Target, gamma-carboxymuconolactone decarboxylase: MNEQDLYERGLDVRRDVLGAEYVDSGLAEADDFMMTFQRAVTELAWGYAWSRPGLDRTTRAILTLGILAGLGRHQELGIYTKGAIRNGVTIDEIKEILVHVTAYCGTPAGRQAFLAAHGSLKEAGALP

Starting minibinder: DDEVEEEIREAMQILRAVARRLQRIASQGGDLDREDRKEAQEAASDLLSAFRELDQILQRMKEEQ

Computed backbone of the complex, before any changes:
Amino acid sequence: MNEQDLYERGLDVRRDVLGAEYVDSGLAEADDFMMTFQRAVTELAWGYAWSRPGLDRTTRAILTLGILAGLGRHQELGIYTKGAIRNGVTIDEIKEILVHVTAYCGTPAGRQAFLAAHGSLKEAGALP
Amino acid sequence: DDEVEEEIREAMQILRAVARRLQRIASQGGDLDREDRKEAQEAASDLLSAFRELDQILQRMKEEQ
């Protein structure tokens, strides 16, 4: 698979997971400097990692939430929380993921991860 | 009640399982052209929308208890 095919596959997967409107808006806003990043993430994360058959998309969404929460990447955690519910992760499962992060990364990190995910879910209308 | 809640959870399990199969078809269906793979992904997305609606019902039932 050449670089153009990797990009096109990655873009399809990225749009499917995070939502076409969100992804296309970010690409439309990117200037030349930022397009270097956009191409890299589309190819490496989406064209390669997310496209591998060894884990399904729901499982990869769960894993990614744990990574982002543990690293304290709260903006990305909010985005991927919306992606996770798009890909079959339940609200209760999100709570379980964040409890696990709290246990392994400490309560201050867990608190911030819960707050970021909670805000994103409310914004998405996924909470009553 | 508990029986309604169980029926909803069982329906959600089925929806997620079918959606996962459709996503594999969309990503790994070498016999399918791009348009057919896109249709499989759209079908998966529709099922997951129904899944999310059912999860919202469960969340409301828990809050009302």

All structures and binding effects described here were predicted by computation, and none was measured.

## Variant 1

What happened to predicted binding with the binder mutations Phe51Gln, Asp55Trp and Gln59Asp was that it fell. In the starting design, Phe51 lay against target Gly88 and Thr90, Asp55 hydrogen-bonded to the backbone of target Ile91, and Gln59 touched target Ile91 and Pro128. The variant could not be placed reliably, leaving the individual effects unresolved, and the starting design remained the parent sequence.

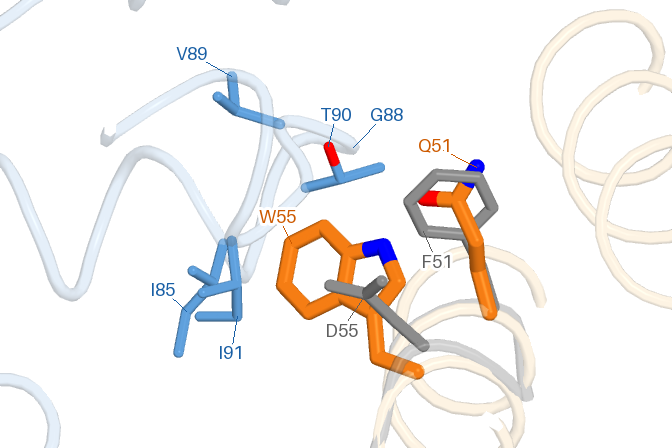
Asp55Trp and Phe51Gln overlaid on the parent pose near target Gly88, Thr90 and Ile91, with old side chains gray, new ones orange and target residues blue. The close-ups each come from a single predicted structure, whose polar contacts are dashed; a bond that most other predictions lack is treated as absent in the text.

## Variant 2

The combination of Arg9Lys, Ser27Thr, Phe51Trp and Gln56Met seemed to hurt predicted binding and was discarded. Binder Arg9 and Ser27 had only grazed the target, while Gln56 had rested on target Ala126. No dependable binding mode emerged. Tryptophan may have been too bulky for the place Phe51 occupied beside target Gly88 and Thr90, although that mutation was not isolated.

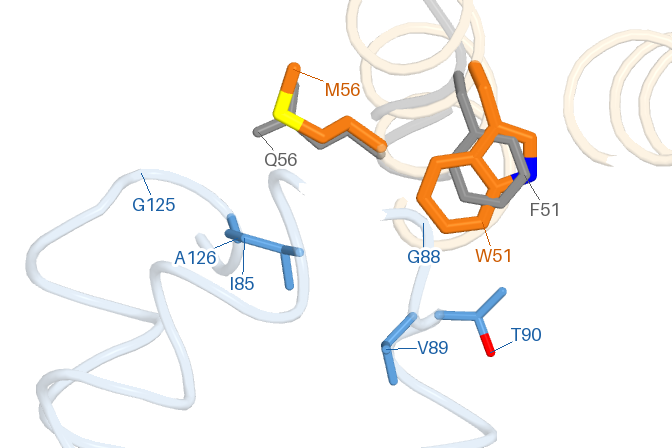
Phe51Trp and Gln56Met beside target Gly88, Thr90 and Ala126.

## Variant 3

Relative to the parent sequence, Met12Glu, Arg20Leu and Phe51Trp together were predicted to be worse. The model gave no reliable complex, and the variant was dropped. Leucine could not reproduce the salt bridge from binder Arg20 to target Asp56, and Met12Glu put a charge where the binder had brushed target Thr90. The recurrence of Phe51Trp added to the suspicion of it without establishing its role.

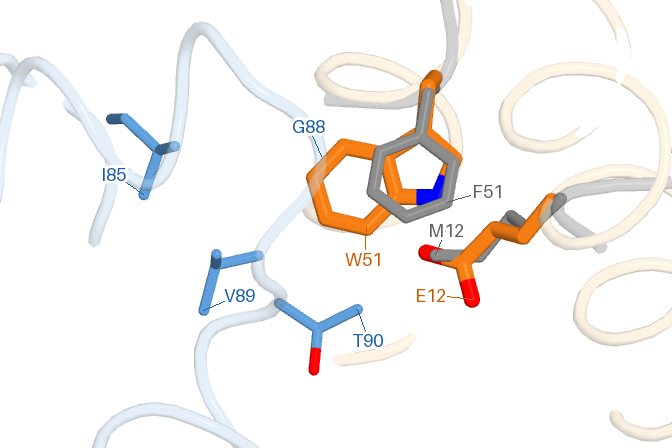
Phe51Trp and Met12Glu overlaid on the parent pose near target Gly88 and Thr90.

## Variant 4

With Leu48Phe, Arg52Met and Glu63Ala, predicted binding went up, and this variant became the parent sequence. Phe48 extended the leucine's contact with target Asn87 to Gly88, plausibly because a flat ring suits the exposed backbone around a glycine. Met52 kept target Ile85 but left target Arg86, perhaps relieving repulsion between arginines, and Ala63 still touched target Pro128. Elsewhere, binder Arg20 gained a hydrogen bond to target Thr59, while binder Arg34 lost its salt bridge to target Asp12.

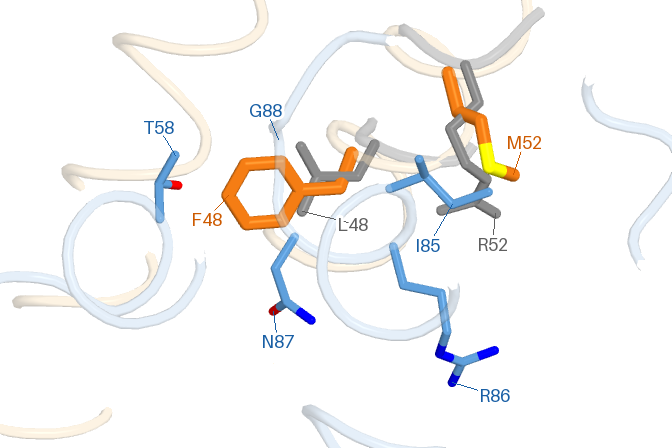
Leu48Phe and Arg52Met beside target Ile85, Arg86, Asn87 and Gly88.

## Variant 5

The Arg16Leu change appeared to hurt predicted binding severely and was rejected. Arg16, on the binder's first helix, had lain against target Gly88, hydrogen-bonded to its backbone and formed a salt bridge with target Glu93. Leucine can make neither polar interaction, and the variant had no trustworthy placement, suggesting that the arginine anchored the interface.

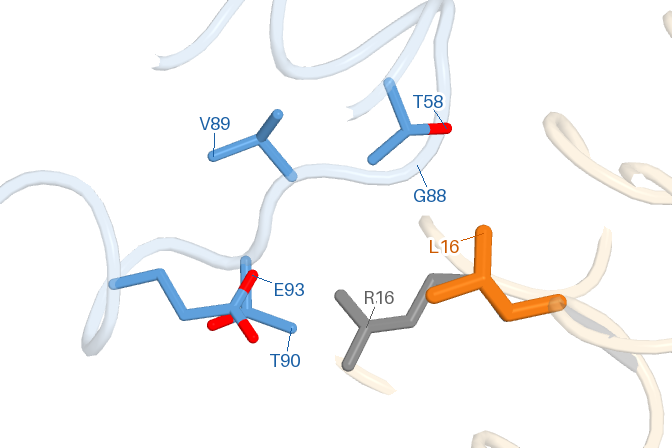
Arg16Leu overlaid on the parent pose near target Gly88 and Glu93.

## Variant 6

Gln28Tyr was computed to be better than the parent sequence and was carried forward. At the end of the first helix, glutamine had touched only target Pro53. Tyrosine kept that contact, added target Ser51 and hydrogen-bonded to the backbone of target Ser51 and Arg52. Binder Ser27 also gained a hydrogen bond to target Arg57. A ring with a polar tip probably suited this mixture of proline surface and exposed backbone.

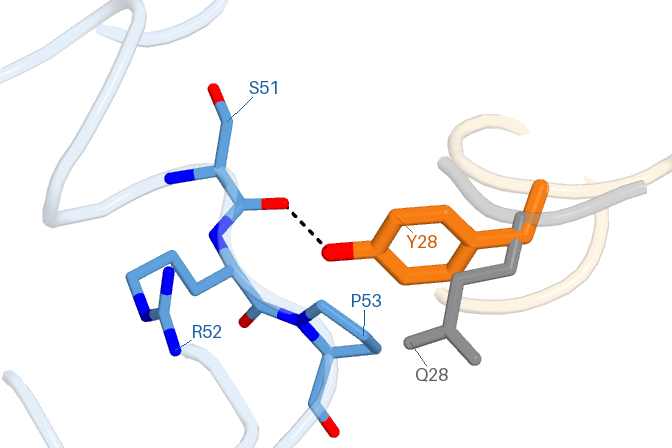
Gln28Tyr beside target Ser51, Arg52 and Pro53.

## Variant 7

The effect of Arg20Asn, Gln23Asn and Gln41Arg on modelled binding was to raise it, and all were retained. Asn20 gave up the salt bridge to target Asp56 and the bond to Thr59, but hydrogen-bonded to the target's Arg57 and Thr58 backbone and Thr58 side chain. Arg41 formed salt bridges with target Asp12 and Asp16, where glutamine had merely touched the latter. Binder Arg16 also reached target Thr58. These gains presumably outweighed the loosening of binder positions 23 and 27 from target Arg57, and of binder Arg60 from target Pro128.

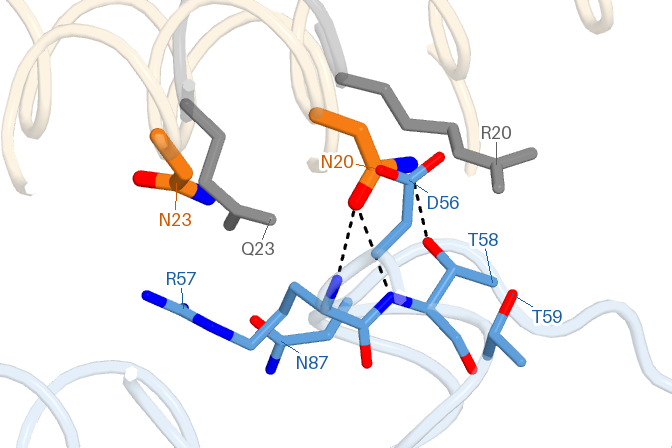
Arg20Asn and Gln23Asn beside target Asp56, Arg57, Thr58 and Thr59.

## Variant 8

Phe48Tyr seemed to weaken predicted binding, so phenylalanine stayed. Either ring lay against target Arg86, Asn87 and Gly88, but with tyrosine, binder Asn20 lost its hydrogen bond to the backbone of target Arg57. The added hydroxyl may have disturbed that neighboring interaction while gaining no bond of its own.

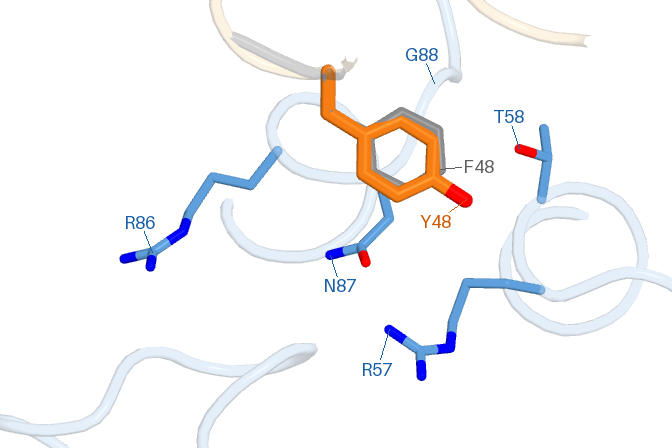
Phe48Tyr beside target Arg57, Arg86, Asn87 and Gly88.

## Variant 9

Against the parent sequence, the set Arg24Asp, Ser27Tyr, Asp33Ser and Met52Val was predicted to be worse and was not kept. Tyr27 made new contacts with target Arg9 and Val13 and a hydrogen bond to target Asp16. However, Asp24 lost the arginine's faint contact with target Pro53 and Asp56, and Val52 scarcely reached target Ile85. Binder loop position 33 stayed clear of the target. Shortening residue 52 was one plausible cause of the decline.

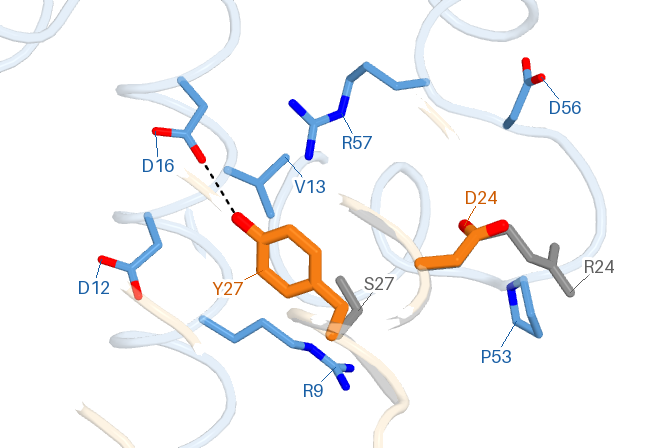
Ser27Tyr and Arg24Asp with target Arg9, Val13, Asp16, Pro53 and Asp56.

## Variant 10

What predicted binding did with Ala63Val was stay about level. Both side chains, near the binder's C-terminus, touched target Pro128. The extra methyl groups found no new partner, and alanine was retained.

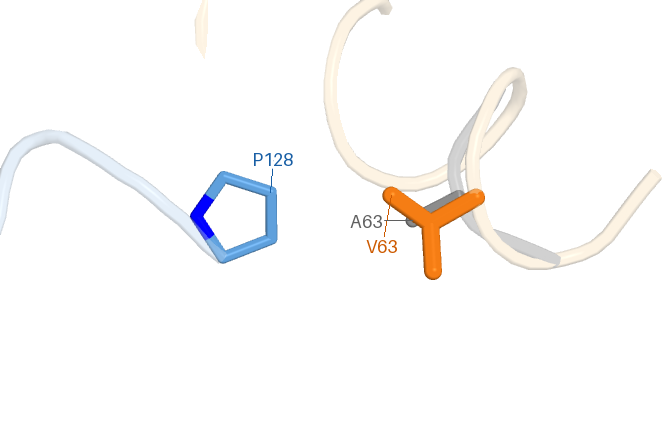
Ala63Val beside target Pro128.

## Variant 11

The Arg16Tyr change looked very damaging to predicted binding and was discarded. The arginine had contacted target Thr58, bonded to the backbone of target Gly88 and paired with target Glu93, whereas the tyrosine variant found no convincing binding mode. As with leucine, the result suggested that bulk could not replace a long, positively charged hydrogen-bond donor.

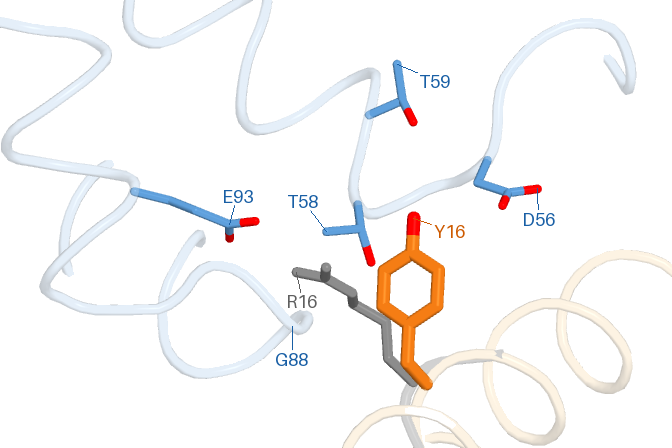
Arg16Tyr with target Thr58, Gly88 and Glu93.

## Variant 12

Compared with the parent sequence, Lys62Glu was computed to bind less well, so lysine was kept. Lys62, late in the binder's second helix, had formed a salt bridge with target Asp92 despite the nearby target Lys95. Glutamate made no lasting contact with either, implying that pairing with the aspartate mattered more than avoiding the like charge.

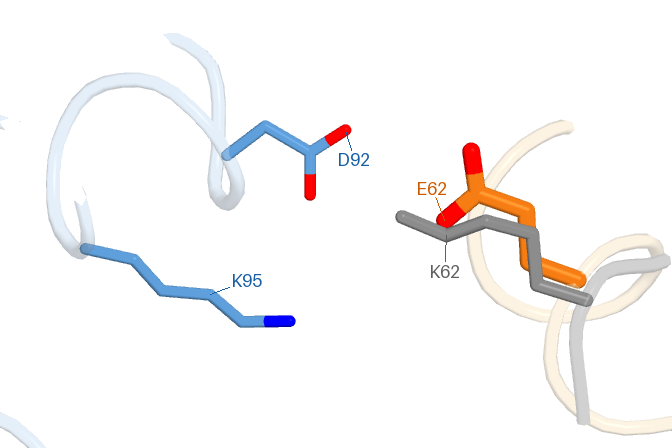
Lys62Glu with target Asp92 and Lys95.

## Variant 13

With Arg16Thr, Tyr28Phe and Phe48Tyr, modelled binding dropped sharply, and the parent sequence stood. The complex could not be modelled reliably. Threonine was presumably too short to reach target Gly88 and Glu93, and phenylalanine lacked the hydroxyl for bonding to the backbone of target Ser51. Phe48Tyr had already been unfavorable alone, but the size of the loss resembled that of the other Arg16 replacements.

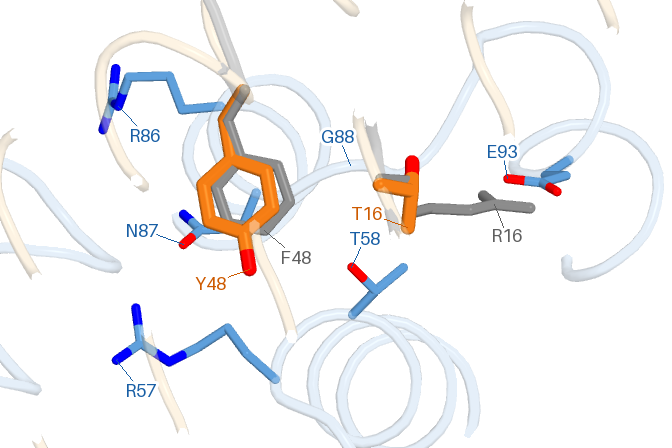
Phe48Tyr and Arg16Thr overlaid on the parent pose near target Asn87, Gly88 and Glu93.

## Variant 14

Together, Ser45Gln, Met52Leu and Gln56Val seemed to do little to predicted binding and were not adopted. Gln45 reached the backbone of target Asp16 with a hydrogen bond that serine had not made. Val56 still touched target Ala126 but lost the glutamine's bond to its backbone, and Leu52 took over the methionine's contact with target Ile85. The gain and loss may have cancelled.

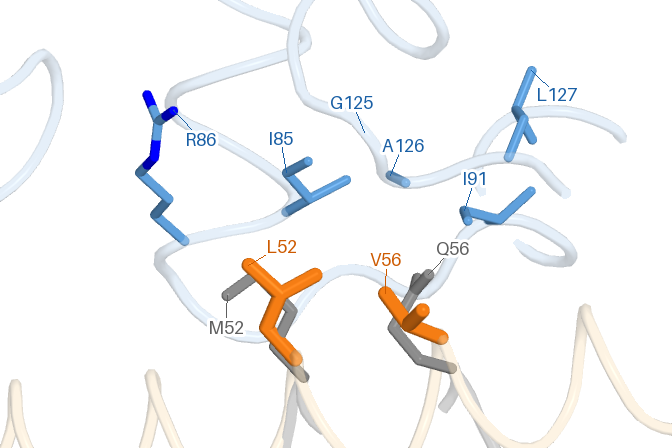
Gln56Val and Met52Leu beside target Ile85 and Ala126.

## Variant 15

The variant carrying Tyr28Phe, Met52Phe and Gln59Glu was predicted to be worse than the parent sequence and was set aside. Phe28 kept target Pro53 but lost target Ser51 and Arg52, including the backbone hydrogen bond. Glu59 stayed on target Ile91, left Pro128 and brought a negative charge close to target Asp92. Either could have outweighed the contact that Phe52 added with target Ala126.

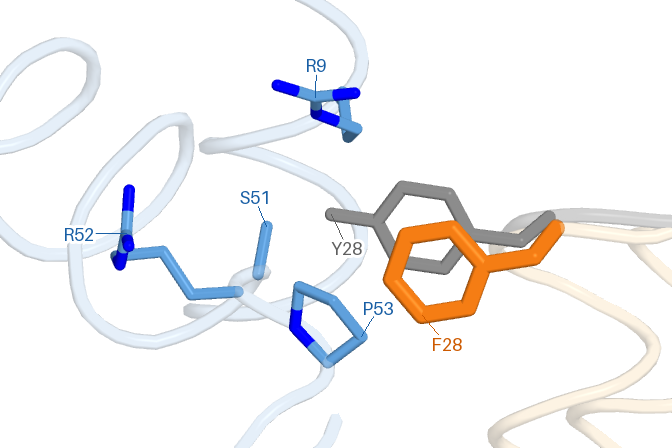
Tyr28Phe with target Ser51, Arg52 and Pro53.

## Variant 16

What happened to computed binding with Arg24Lys, Asp55Asn, Gln59Lys and Arg60Met was that it fell steeply. The variant lacked a credible placement and was rejected. Binder Arg24 and Arg60 had made only marginal contacts, so the likelier causes were the changes to Asp55 and Gln59, which had both engaged target Ile91.

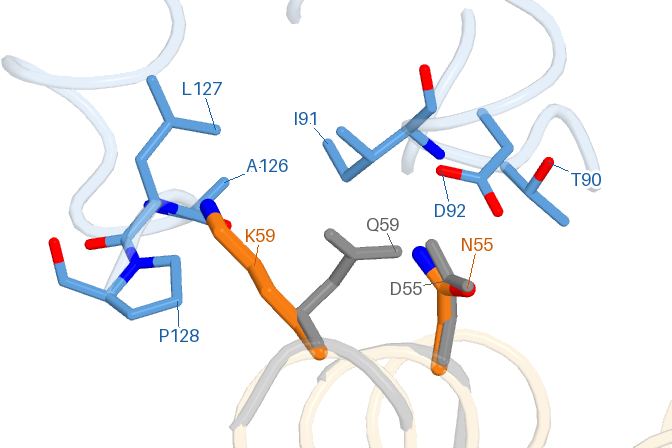
Gln59Lys and Asp55Asn overlaid on the parent pose near target Thr90, Ile91 and Pro128.

## Variant 17

The Arg24Ser, Asp55Asn and Lys62Tyr combination appeared to hurt predicted binding greatly and was dropped. Ser24 lost a marginal contact, and Tyr62 replaced the salt bridge to target Asp92 with a hydrogen bond. Asn55 bonded to the backbone of target Val89 as well as Ile91, and binder Phe51 also reached target Val89. These contacts did not explain so large a loss, although Asp55Asn had now appeared in both of the latest variants, suggesting that the aspartate's charge mattered.

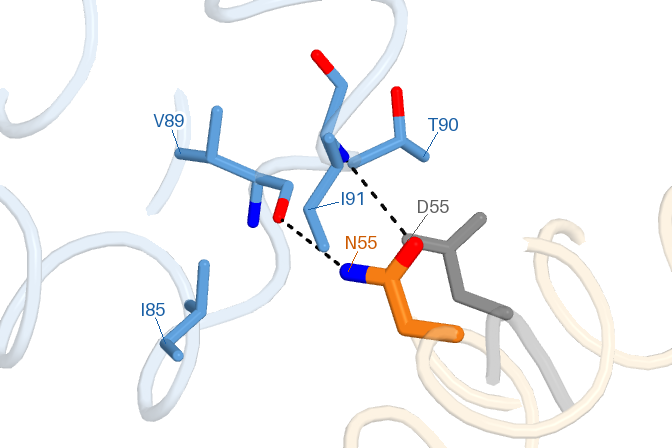
Asp55Asn beside target Val89, Thr90 and Ile91.

## Variant 18

Relative to the parent sequence, Arg24Glu, Ser27Met, Tyr28Asn and Ile57Leu were together predicted to be better, and they were carried forward. Met27 settled against target Ser51, and binder Arg34 regained its salt bridge to target Asp12. Glu24 only skimmed target Pro53, and binder position 57 remained off the interface. Asn28 gave up the tyrosine's backbone hydrogen bond and most of its contact, so that bond was evidently dispensable in this setting. No single mutation could be credited.

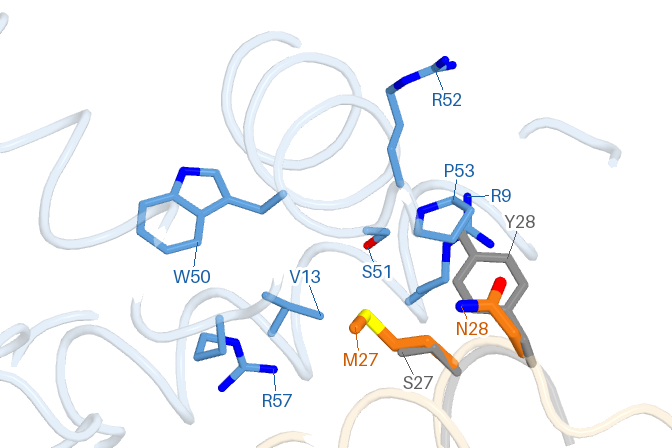
Tyr28Asn and Ser27Met with target Ser51, Arg52 and Pro53.

## Variant 19

With Glu24Lys, Met27Phe, Arg34Glu and Gln56Glu, predicted binding went down markedly, and the parent sequence was kept. Glu34 lost the arginine's salt bridges to target Glu8 and Asp12, and this charge reversal facing an acidic helix was the likeliest cause. Phe27 left target Ser51 for target Asp12 and Val13, while binder positions 24 and 56 remained peripheral.

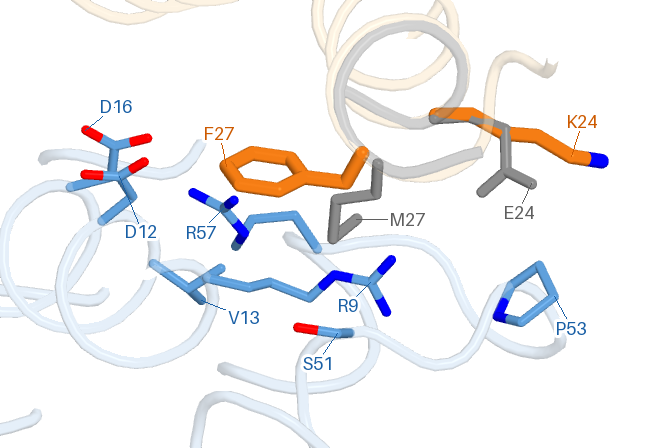
Met27Phe and Glu24Lys with target Asp12, Val13, Ser51 and Pro53.

## Final design and target preferences

The best design was variant 18, which had a confidently modelled interface and was predicted to bind far better than the starting design.

Final sequence: DDEVEEEIREAMQILRAVANRLNEIAMNGGDLDREDRKEAREAASDLFSAFMELDQLLQRMKAEQ

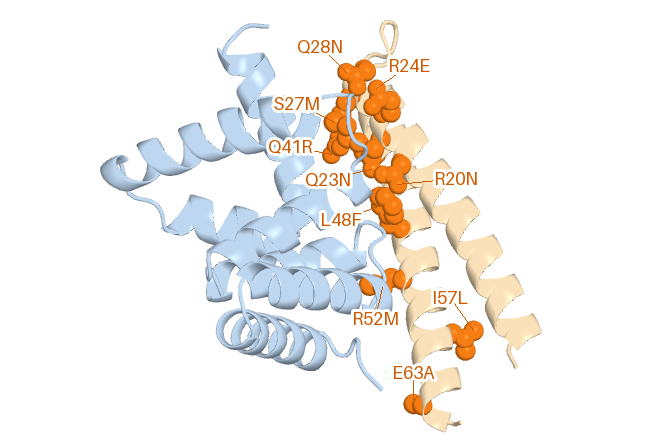
The final complex, with the target pale blue, the binder pale orange and side chains that differ from the start as orange spheres.

The predictions favored a binder that gripped the target loop around Gly88. Binder Arg16, bonded to that backbone and paired with target Glu93, was the clearest requirement, since every replacement came with a large loss. Phenylalanine was preferred to tyrosine at binder position 48. Binder Phe51 and Asp55, beside target Thr90, also appeared worth preserving, although they were only changed alongside other residues.

Around this center, the predictions favored positive side chains facing the target's acidic groups: binder Arg34 and Arg41 toward target Glu8, Asp12 and Asp16, and binder Lys62 toward target Asp92. The best design also used a short amide at position 20 for the target's Arg57 and Thr58 backbone, and a neutral glutamine at 59 beside target Ile91 and Asp92. Methionine or leucine at 52 suited target Ile85, and alanine at 63 sufficed for target Pro128. Near target Ser51, either Tyr28 or Met27 with Asn28 served.

The predictions argued against replacing binder Arg16, adding a hydroxyl at 48 or placing an acid at 62. With less certainty, they also disfavored acids at 34 and 59, tryptophan at 51 and neutralizing Asp55.